Interviewer: A tryptophan stands out among the strands of this site on our target, a haemolysin-type calcium binding-related domain-containing protein.

The target reads: MFSFSWVIGSGDGAQGGSTDDVQIEKVLDKVELILDRSGSVTLDVIDGGELGPESLQVETESGKSVISLGENTNDDYVVRTFTSRSVHDEKVLILGNEWDSKLVCEDSALVKAIVKEFLSTGNVSRDVLS

The starting antibody Fv reads: VH: EVQLVQSGAEVKKPGESLKISCKGSGYTFKWYGIAWVRQMPGKGLEWMGMIAPEDGNTRYSPSFQGQVTISADKSITTAYLQWSSLKASDTAMYYCARMLVFLKRASQRWGQGTLVTVSS VL: DIVMTQTPLSSPVTLGQPASISCRSSQSDNEFLLRLHISWLQQRPGQPPRLLIYKASRRASGVPDRFSGSGAGTDFTLKISRVEAEDVGVYYCMQNLQYPPTFGGGTKVEIK

The predicted pose of the binder on its target:
Amino acid sequence: MFSFSWVIGSGDGAQGGSTDDVQIEKVLDKVELILDRSGSVTLDVIDGGELGPESLQVETESGKSVISLGENTNDDYVVRTFTSRSVHDEKVLILGNEWDSKLVCEDSALVKAIVKEFLSTGNVSRDVLS
Amino acid sequence: EVQLVQSGAEVKKPGESLKISCKGSGYTFKWYGIAWVRQMPGKGLEWMGMIAPEDGNTRYSPSFQGQVTISADKSITTAYLQWSSLKASDTAMYYCARMLVFLKRASQRWGQGTLVTVSS
Amino acid sequence: DIVMTQTPLSSPVTLGQPASISCRSSQSDNEFLLRLHISWLQQRPGQPPRLLIYKASRRASGVPDRFSGSGAGTDFTLKISRVEAEDVGVYYCMQNLQYPPTFGGGTKVEIK
């Protein structure tokens, strides 16, 4: 079971909300909006077990996204993320934070696929988020 | 086991320099920063700044900008907090804390604290 | 900087009775996100702070279920359903939505 939170835009004009009544189409609509504009979406697992994935977040600005999956393990709370094979050593500003360009995904179709996989299975392939 | 181990207590005089350390172990530091937090005697917690050891990105609270230096040695997973000239008002407990670079929450682990006493 | 205002400053509680601590943020913009970036910390006497609650309502690993968090917008609450002797200490809320992260002033819980 999921909780869904979103913010469309940034700064004073931002609009957002949350719901525990999660419908995949409505989540994907918000993902489309942040990919077209800016903002964030967050999916949290409600009443899940003590181990495994518990949160997926996408933060996007100007078609550039940082994607994070947080999960509980026996030893620690860990994060899996998108990592490109780029050798760039530059910073990208997304929603007021600087990120290593290697962590930035510019593939909008992949972002949507990741969110869909998480909603369907409660996880994302380690080939995609590592 | 995740651990943050800080250097030992310090007794200093005004005008002296000091560098204290926070060594992290037992985790993959790629996704984590090290924050420094001050607690003056009998007072609450104050965020000083954070460094992401993976890329060296450092960011200070405005109140501490220019007052201290935060640095790290990635090869030994150690963060440092440093004063060039201590003041009596720097007397406090200093904690390091591990912070997620992503998600901006959770998994905070704290060092045991380093008591710094600055007296004339 | 975002001001986090905690009440009460001190909460003397009879052993086994509930305690409730409030935290209010000066942040009003993007308040829908604030819930995701609210944490509660416990500092027992002579010890470093310990994470209790993240995302306003999620218990950290190893935290007893007598601790619960709630809230939305700019107002958040930590509850201890039945206070035990080991719960004595100072509790802080913390926001990490807007840089720099900031703490509430703290609430001292003690057994009376």
């Amino acid at each position: 079971m999921f909780s869904f939170s979103w913010v469309i835009g940034s700064g004073d004009g931002a609009q957002g909300g949350s719901t525990d009544d999660v419908q995949i189409e409505k989540v994907l609509d918000k993902v489309e909006l942040i990919l077209d504009r800016s903002g964030s979406v967050t999916l949290d697992v409600i009443d899940g077990g003590e181990l495994g994935p518990e949160s997926l977040q996408v933060e996007t600005e100007s078609g550039k996204s940082v994607i994070s999956l947080g999960e509980n393990t026996n030893d620690d709370y860990v994060v899996r993320t998108f990592t490109s094979r780029s050798v760039h050593d530059e910073k990208v500003l997304i929603l007021g934070n600087e990120w290593d360009s290697k962590l930035v995904c510019e593939d909008s179709a992949l972002v949507k696929a990741i969110v869909k996989e998480f909603l369907s299975t409660g996880n994302v392939s380690r080939d995609v988020l590592s | 086991e995740v651990q943050l181990v800080q250097s030992g207590a310090e007794v200093k005089k005004p005008g002296e320099s000091l560098k204290i350390s926070c060594k992290g172990s037992g985790y993959t530091f790629k996704w984590y920063g090290i924050a420094w937090v001050r607690q003056m005697p009998g007072k609450g917690l104050e965020w000083m700044g954070m460094i992401a050891p993976e890329d060296g990105n450092t960011r200070y609270s405005p109140s501490f900008q220019g007052q201290v230096t935060i640095s790290a040695d990635k090869s030994i997973t150690t963060a440092y907090l440093q004063w060039s000239s201590l003041k009596a008002s720097d007397t406090a407990m200093y904690y390091c804390a591990r912070m997620l670079v992503f998600l901006k929450r959770a998994s905070q682990r704290w060092g045991q604290g380093t008591l710094v006493t600055v007296s004339s | 900087d975002i001001v986090m205002t905690q009440t009460p400053l001190s909460s003397p509680v009879t052993l086994g009775q509930p305690a409730s601590i409030s935290c209010r943020s000066s942040q009003s913009d993007n308040e829908f996100l604030l819930r995701l970036h609210i944490s509660w910390l416990q500092q027992r006497p002579g010890q470093p702070p310990r994470l209790l609650i993240y995302k306003a309502s999620r218990r950290a690993s190893g935290v007893p279920d007598r601790f619960s968090g709630s809230g939305a917008g700019t107002d958040f609450t930590l509850k201890i359903s039945r206070v035990e002797a080991e719960d004595v200490g100072v509790y802080y809320c913390m926001q990490n939505l807007q840089y720099p992260p900031t703490f509430g002033g703290g609430t001292k819980v003690e057994i009376k």

How should we interpret its variants?

Designer: Structures and outcomes alike are predictions, so experiments could show something different. Heavy and light denote the antibody's chains, each numbered sequentially. Each candidate is compared with the best design so far, the reference.

Interviewer: What about heavy Tyr32 to Asp, heavy Ser107 to Asp and light Asn30 to Val together?

Designer: The tyrosine hydrogen-bonds to target Tyr77's backbone, the serine has no stable contact, and the asparagine grazes target Val7, Gly11 and Ala14. Predicted binding is weaker. The candidate cannot be placed reliably, so no single mutation takes the blame.

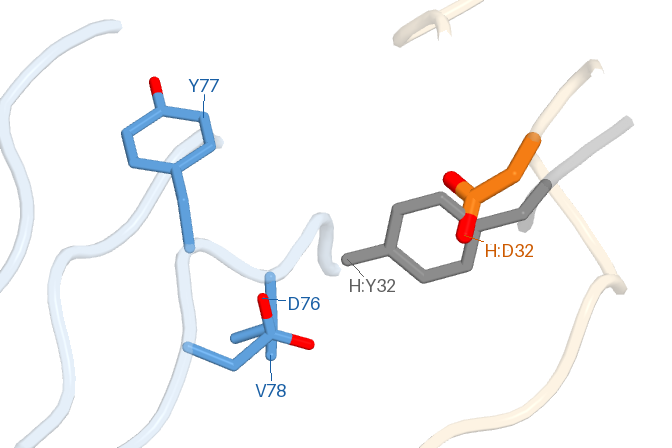
Heavy Tyr32 to Asp near target Asp76, Tyr77 and Val78, with the old side chain gray, the new orange and the target blue. Only one of the repeated predictions is pictured each time, with dashes for its possible hydrogen bonds; a bond that most other predictions lack is treated as absent in the text.

Interviewer: And heavy Arg105 to Tyr?

Designer: This CDR-H3 arginine forms a salt bridge with target Glu54, and both hydrogen-bonds to and rests against target Tyr77. Predicted binding is essentially unchanged, so the reference stays. Tyrosine only brushes target Gln57, suggesting those arginine contacts are dispensable.

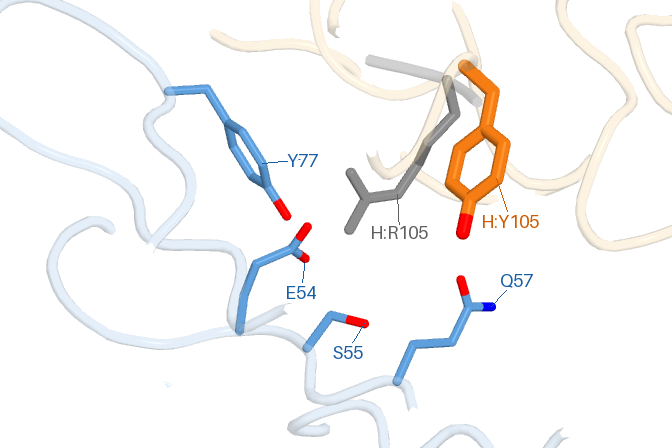
Heavy Arg105 to Tyr near target Glu54, Gln57 and Tyr77.

Interviewer: What does heavy Phe29 to Asn do?

Designer: The CDR-H1 phenylalanine has no lasting target contact. This candidate comes out ahead in the prediction and becomes the reference. Asparagine sits against target Val78 and hydrogen-bonds to target Val79's backbone, probably securing the loop to that strand.

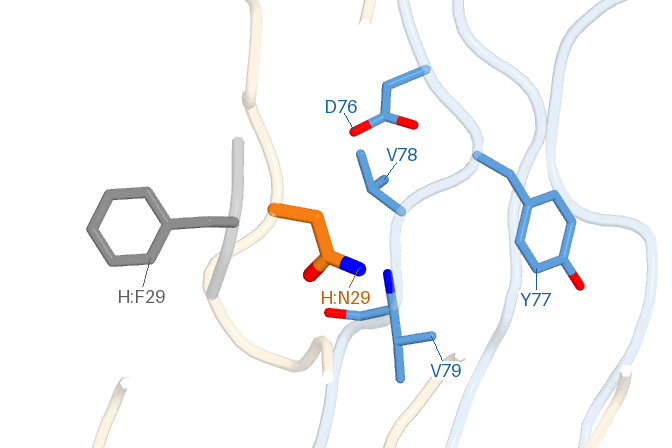
Heavy Phe29 to Asn near target Val78 and Val79, with the old binder laid onto the new pose.

Interviewer: And heavy Phe102 to Leu?

Designer: This CDR-H3 ring lies against target Val66, Ser68, Val79, Thr81 and Trp99. The modelled interface holds about level, and phenylalanine stays. Leucine keeps the last three contacts and adds a backbone hydrogen bond with target Ser68, which may offset its smaller surface.

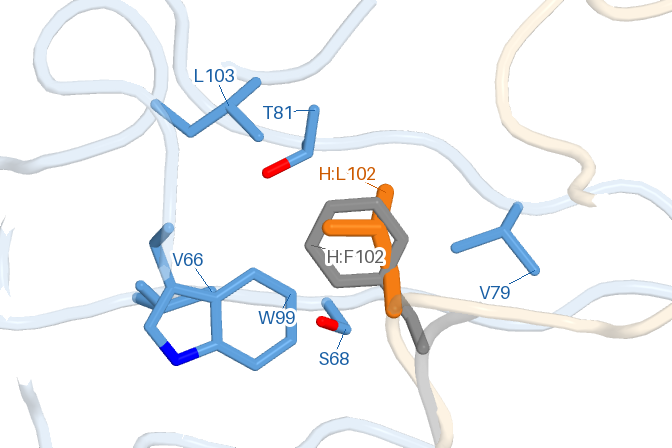
Heavy Phe102 to Leu near target Ser68, Val79, Thr81 and Trp99.

Interviewer: How about heavy Trp31 to Phe?

Designer: The CDR-H1 tryptophan covers target Val79, Thr81 and Leu103. The prediction is roughly a tie, leaving the reference alone. Phenylalanine still reaches the first two, so a smaller aromatic ring apparently suffices.

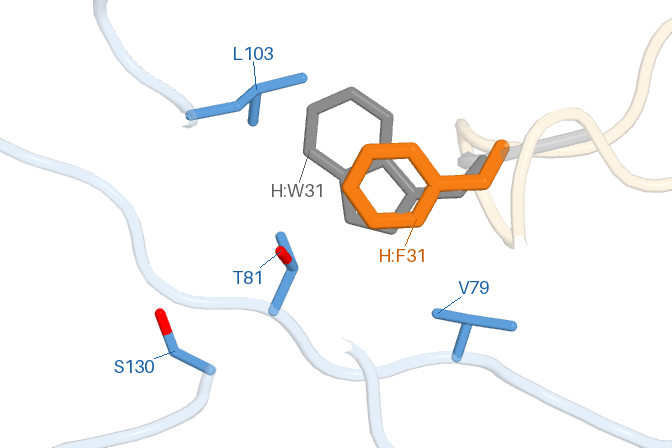
Heavy Trp31 to Phe near target Val79, Thr81 and Leu103.

Interviewer: Heavy Val101 to Ala?

Designer: This CDR-H3 valine merely skims target Trp99. The mutation is predicted to impair binding and is dropped. Alanine skims it too, but heavy Trp31 loses contact with target Val79, so valine may brace the neighbouring loops.

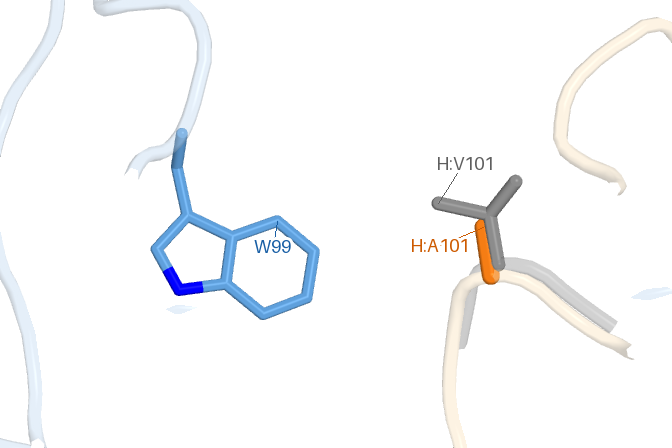
Heavy Val101 to Ala beside target Trp99.

Interviewer: What happens with heavy Trp31 to Leu, Arg98 to Lys and Leu103 to Ser combined?

Designer: The tryptophan covers target Val79, Thr81 and Leu103. In CDR-H3, the arginine pairs with target Asp76, and the leucine meets target Gln57, Ser68 and Tyr77. The modelled interface deteriorates, so none is kept. Lysine preserves the salt bridge, but heavy Leu31 misses target Val79, serine hardly reaches target Tyr77, and heavy Arg105 loses its polar contacts. Reduced hydrophobic packing is a plausible cause, though the mutations aren't separated.

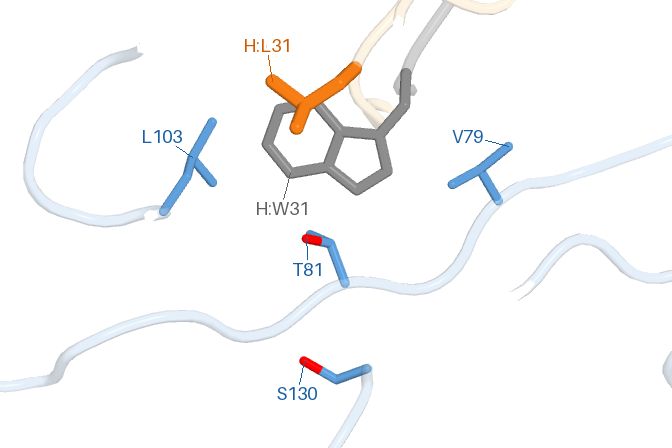
Heavy Trp31 to Leu near target Val79, Thr81 and Leu103.

Interviewer: And light Arg35 to His?

Designer: The CDR-L1 arginine hydrogen-bonds to target Ser5 and Ser18. Predicted binding is stronger, making this the reference. Histidine only grazes both serines, so the contacts don't explain the gain.

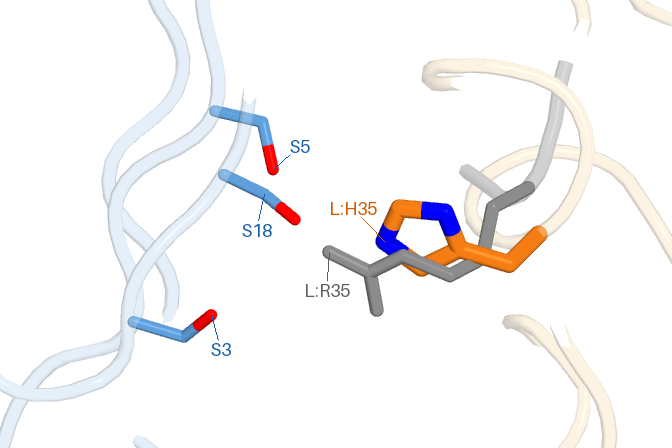
Light Arg35 to His near target Ser3, Ser5 and Ser18.

Interviewer: What about heavy Leu100 to Ile?

Designer: This CDR-H3 leucine nestles against target Tyr77 and Val79. The candidate comes out behind in the prediction, so leucine stays. Isoleucine scarcely reaches either, and heavy Tyr32 loses its hydrogen bond to the target backbone. Branching nearer the main chain probably fits poorly here.

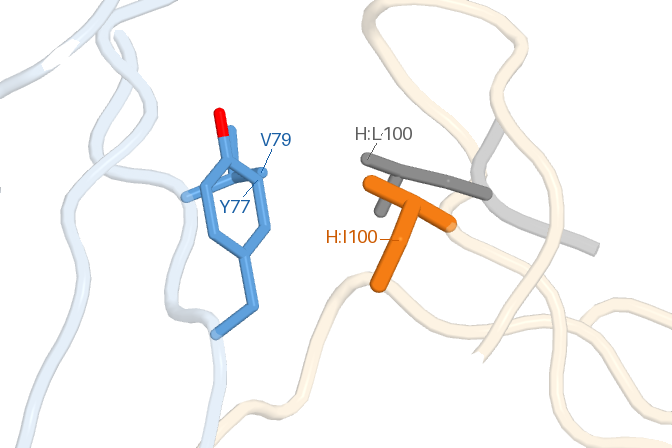
Heavy Leu100 to Ile beside target Tyr77 and Val79.

Interviewer: Light His37 to Tyr?

Designer: The CDR-L1 histidine has no consistent target partner. By the model, the candidate is more likely to bind, and it becomes the reference. Tyrosine hydrogen-bonds to target Gln57, presumably thanks to its longer reach.

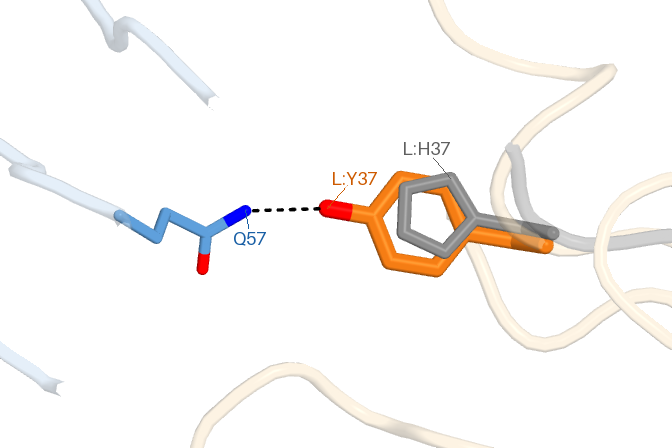
Light His37 to Tyr beside target Gln57.

Interviewer: How do heavy Glu54 to Tyr, Asp55 to Asn and Phe102 to Met fare together?

Designer: In CDR-H2, the glutamate has no steady partner and the aspartate forms a salt bridge with target Lys91. The phenylalanine occupies the patch around target Val79 and Trp99. The modelled interface improves, and all three enter the reference. Tyrosine hydrogen-bonds to target Glu98's backbone and lies against target Trp99 and Leu103. Asparagine gives up the salt bridge, while methionine contacts target Ser68, Val79, Thr81 and Trp99. The added packing may help, but no mutation's share is isolated.

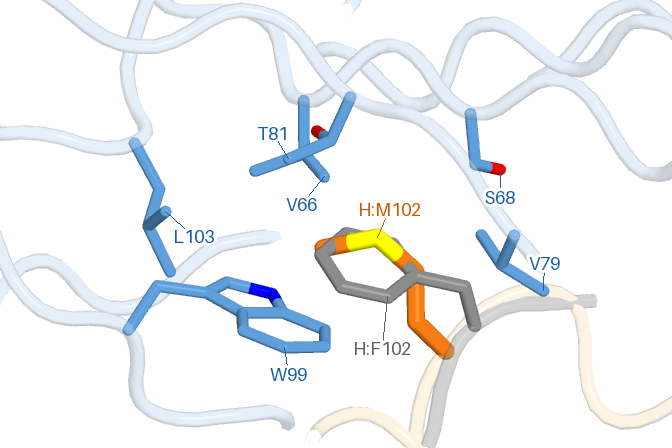
Heavy Phe102 to Met near target Ser68, Val79, Thr81 and Trp99.

Interviewer: And heavy Trp31 to Leu, Leu100 to Gly and Met102 to Gly?

Designer: All three existing side chains meet target Val79, and between them also target Tyr77, Thr81 and Trp99. Predicted binding is far weaker, and the reference stands. The new leucine keeps only target Thr81, while the glycines touch almost nothing. Together, the mutations probably strip the hydrophobic centre and loosen CDR-H3.

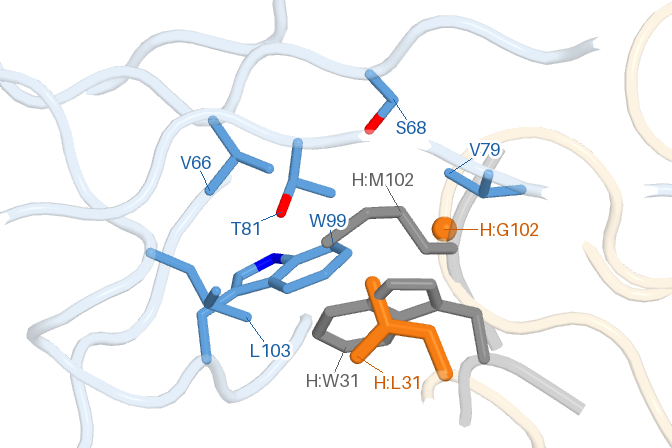
Heavy Trp31 to Leu and Met102 to Gly near target Val79, Thr81 and Trp99.

Interviewer: What does light Tyr54 to Phe do?

Designer: This framework tyrosine just brushes target Glu54. The candidate is about as likely to bind, by the model, so tyrosine remains. Phenylalanine makes the same faint contact, suggesting the hydroxyl contributes little.

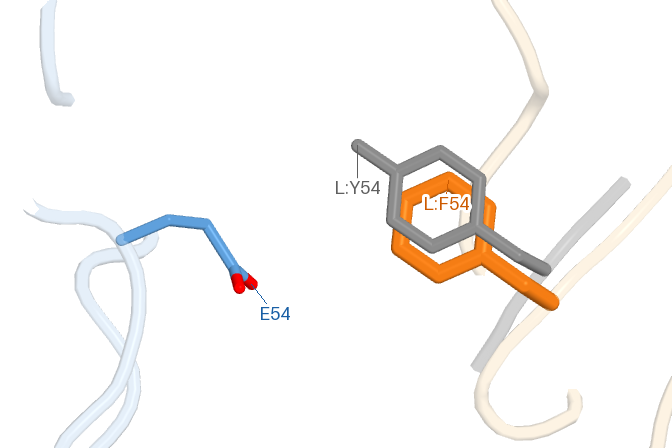
Light Tyr54 to Phe beside target Glu54.

Interviewer: Heavy Met102 to Tyr?

Designer: Methionine touches target Ser68, Val79, Thr81 and Trp99. The mutation is predicted to impair binding and isn't kept. Tyrosine contacts target Val79, Trp99 and Leu103, but heavy Tyr54 loses its packing against that tryptophan. Since phenylalanine and leucine are both accommodated earlier, the trouble may be the hydroxyl, or crowding beside heavy Tyr54.

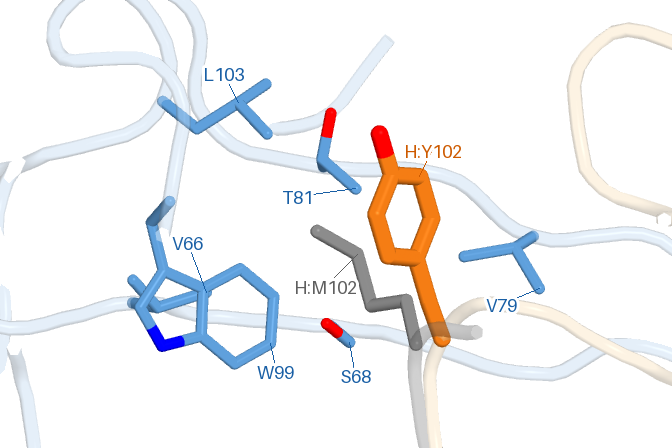
Heavy Met102 to Tyr near target Val79, Trp99 and Leu103.

Interviewer: Which design leads overall?

Designer: The one carrying heavy Phe29 to Asn, Glu54 to Tyr, Asp55 to Asn and Phe102 to Met, with light Arg35 to His and His37 to Tyr. It comes out far ahead of the start in the prediction, with a confidently modelled interface.

Its sequence is: VH: EVQLVQSGAEVKKPGESLKISCKGSGYTNKWYGIAWVRQMPGKGLEWMGMIAPYNGNTRYSPSFQGQVTISADKSITTAYLQWSSLKASDTAMYYCARMLVMLKRASQRWGQGTLVTVSS VL: DIVMTQTPLSSPVTLGQPASISCRSSQSDNEFLLHLYISWLQQRPGQPPRLLIYKASRRASGVPDRFSGSGAGTDFTLKISRVEAEDVGVYYCMQNLQYPPTFGGGTKVEIK

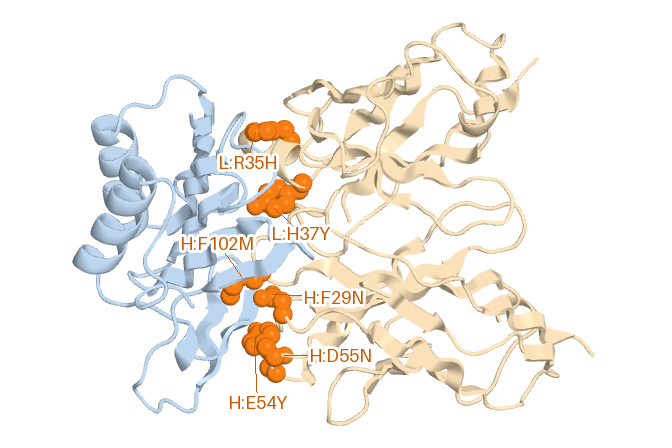
The whole final complex, with the target pale blue, the binder pale orange and side chains differing from the start as orange spheres.

Interviewer: So what does this target want from a binder?

Designer: The predictions favor hydrophobic cover over target Tyr77, Val79, Thr81 and Trp99. On the heavy chain, that means an aromatic at 31, leucine at 100 and probably 103, a supporting valine at 101, and methionine, phenylalanine or leucine at 102. Around that centre, they favor hydrogen bonds to the target backbone from heavy Asn29, Tyr32 and Tyr54, plus light Tyr37 reaching target Gln57 and histidine at light 35. Heavy Arg98 and light Lys55 supply positive partners for target Asp76 and Asp44, though their contributions aren't isolated. Avoid isoleucine at heavy 100, alanine at 101, tyrosine at 102, and shrinking several central side chains at once.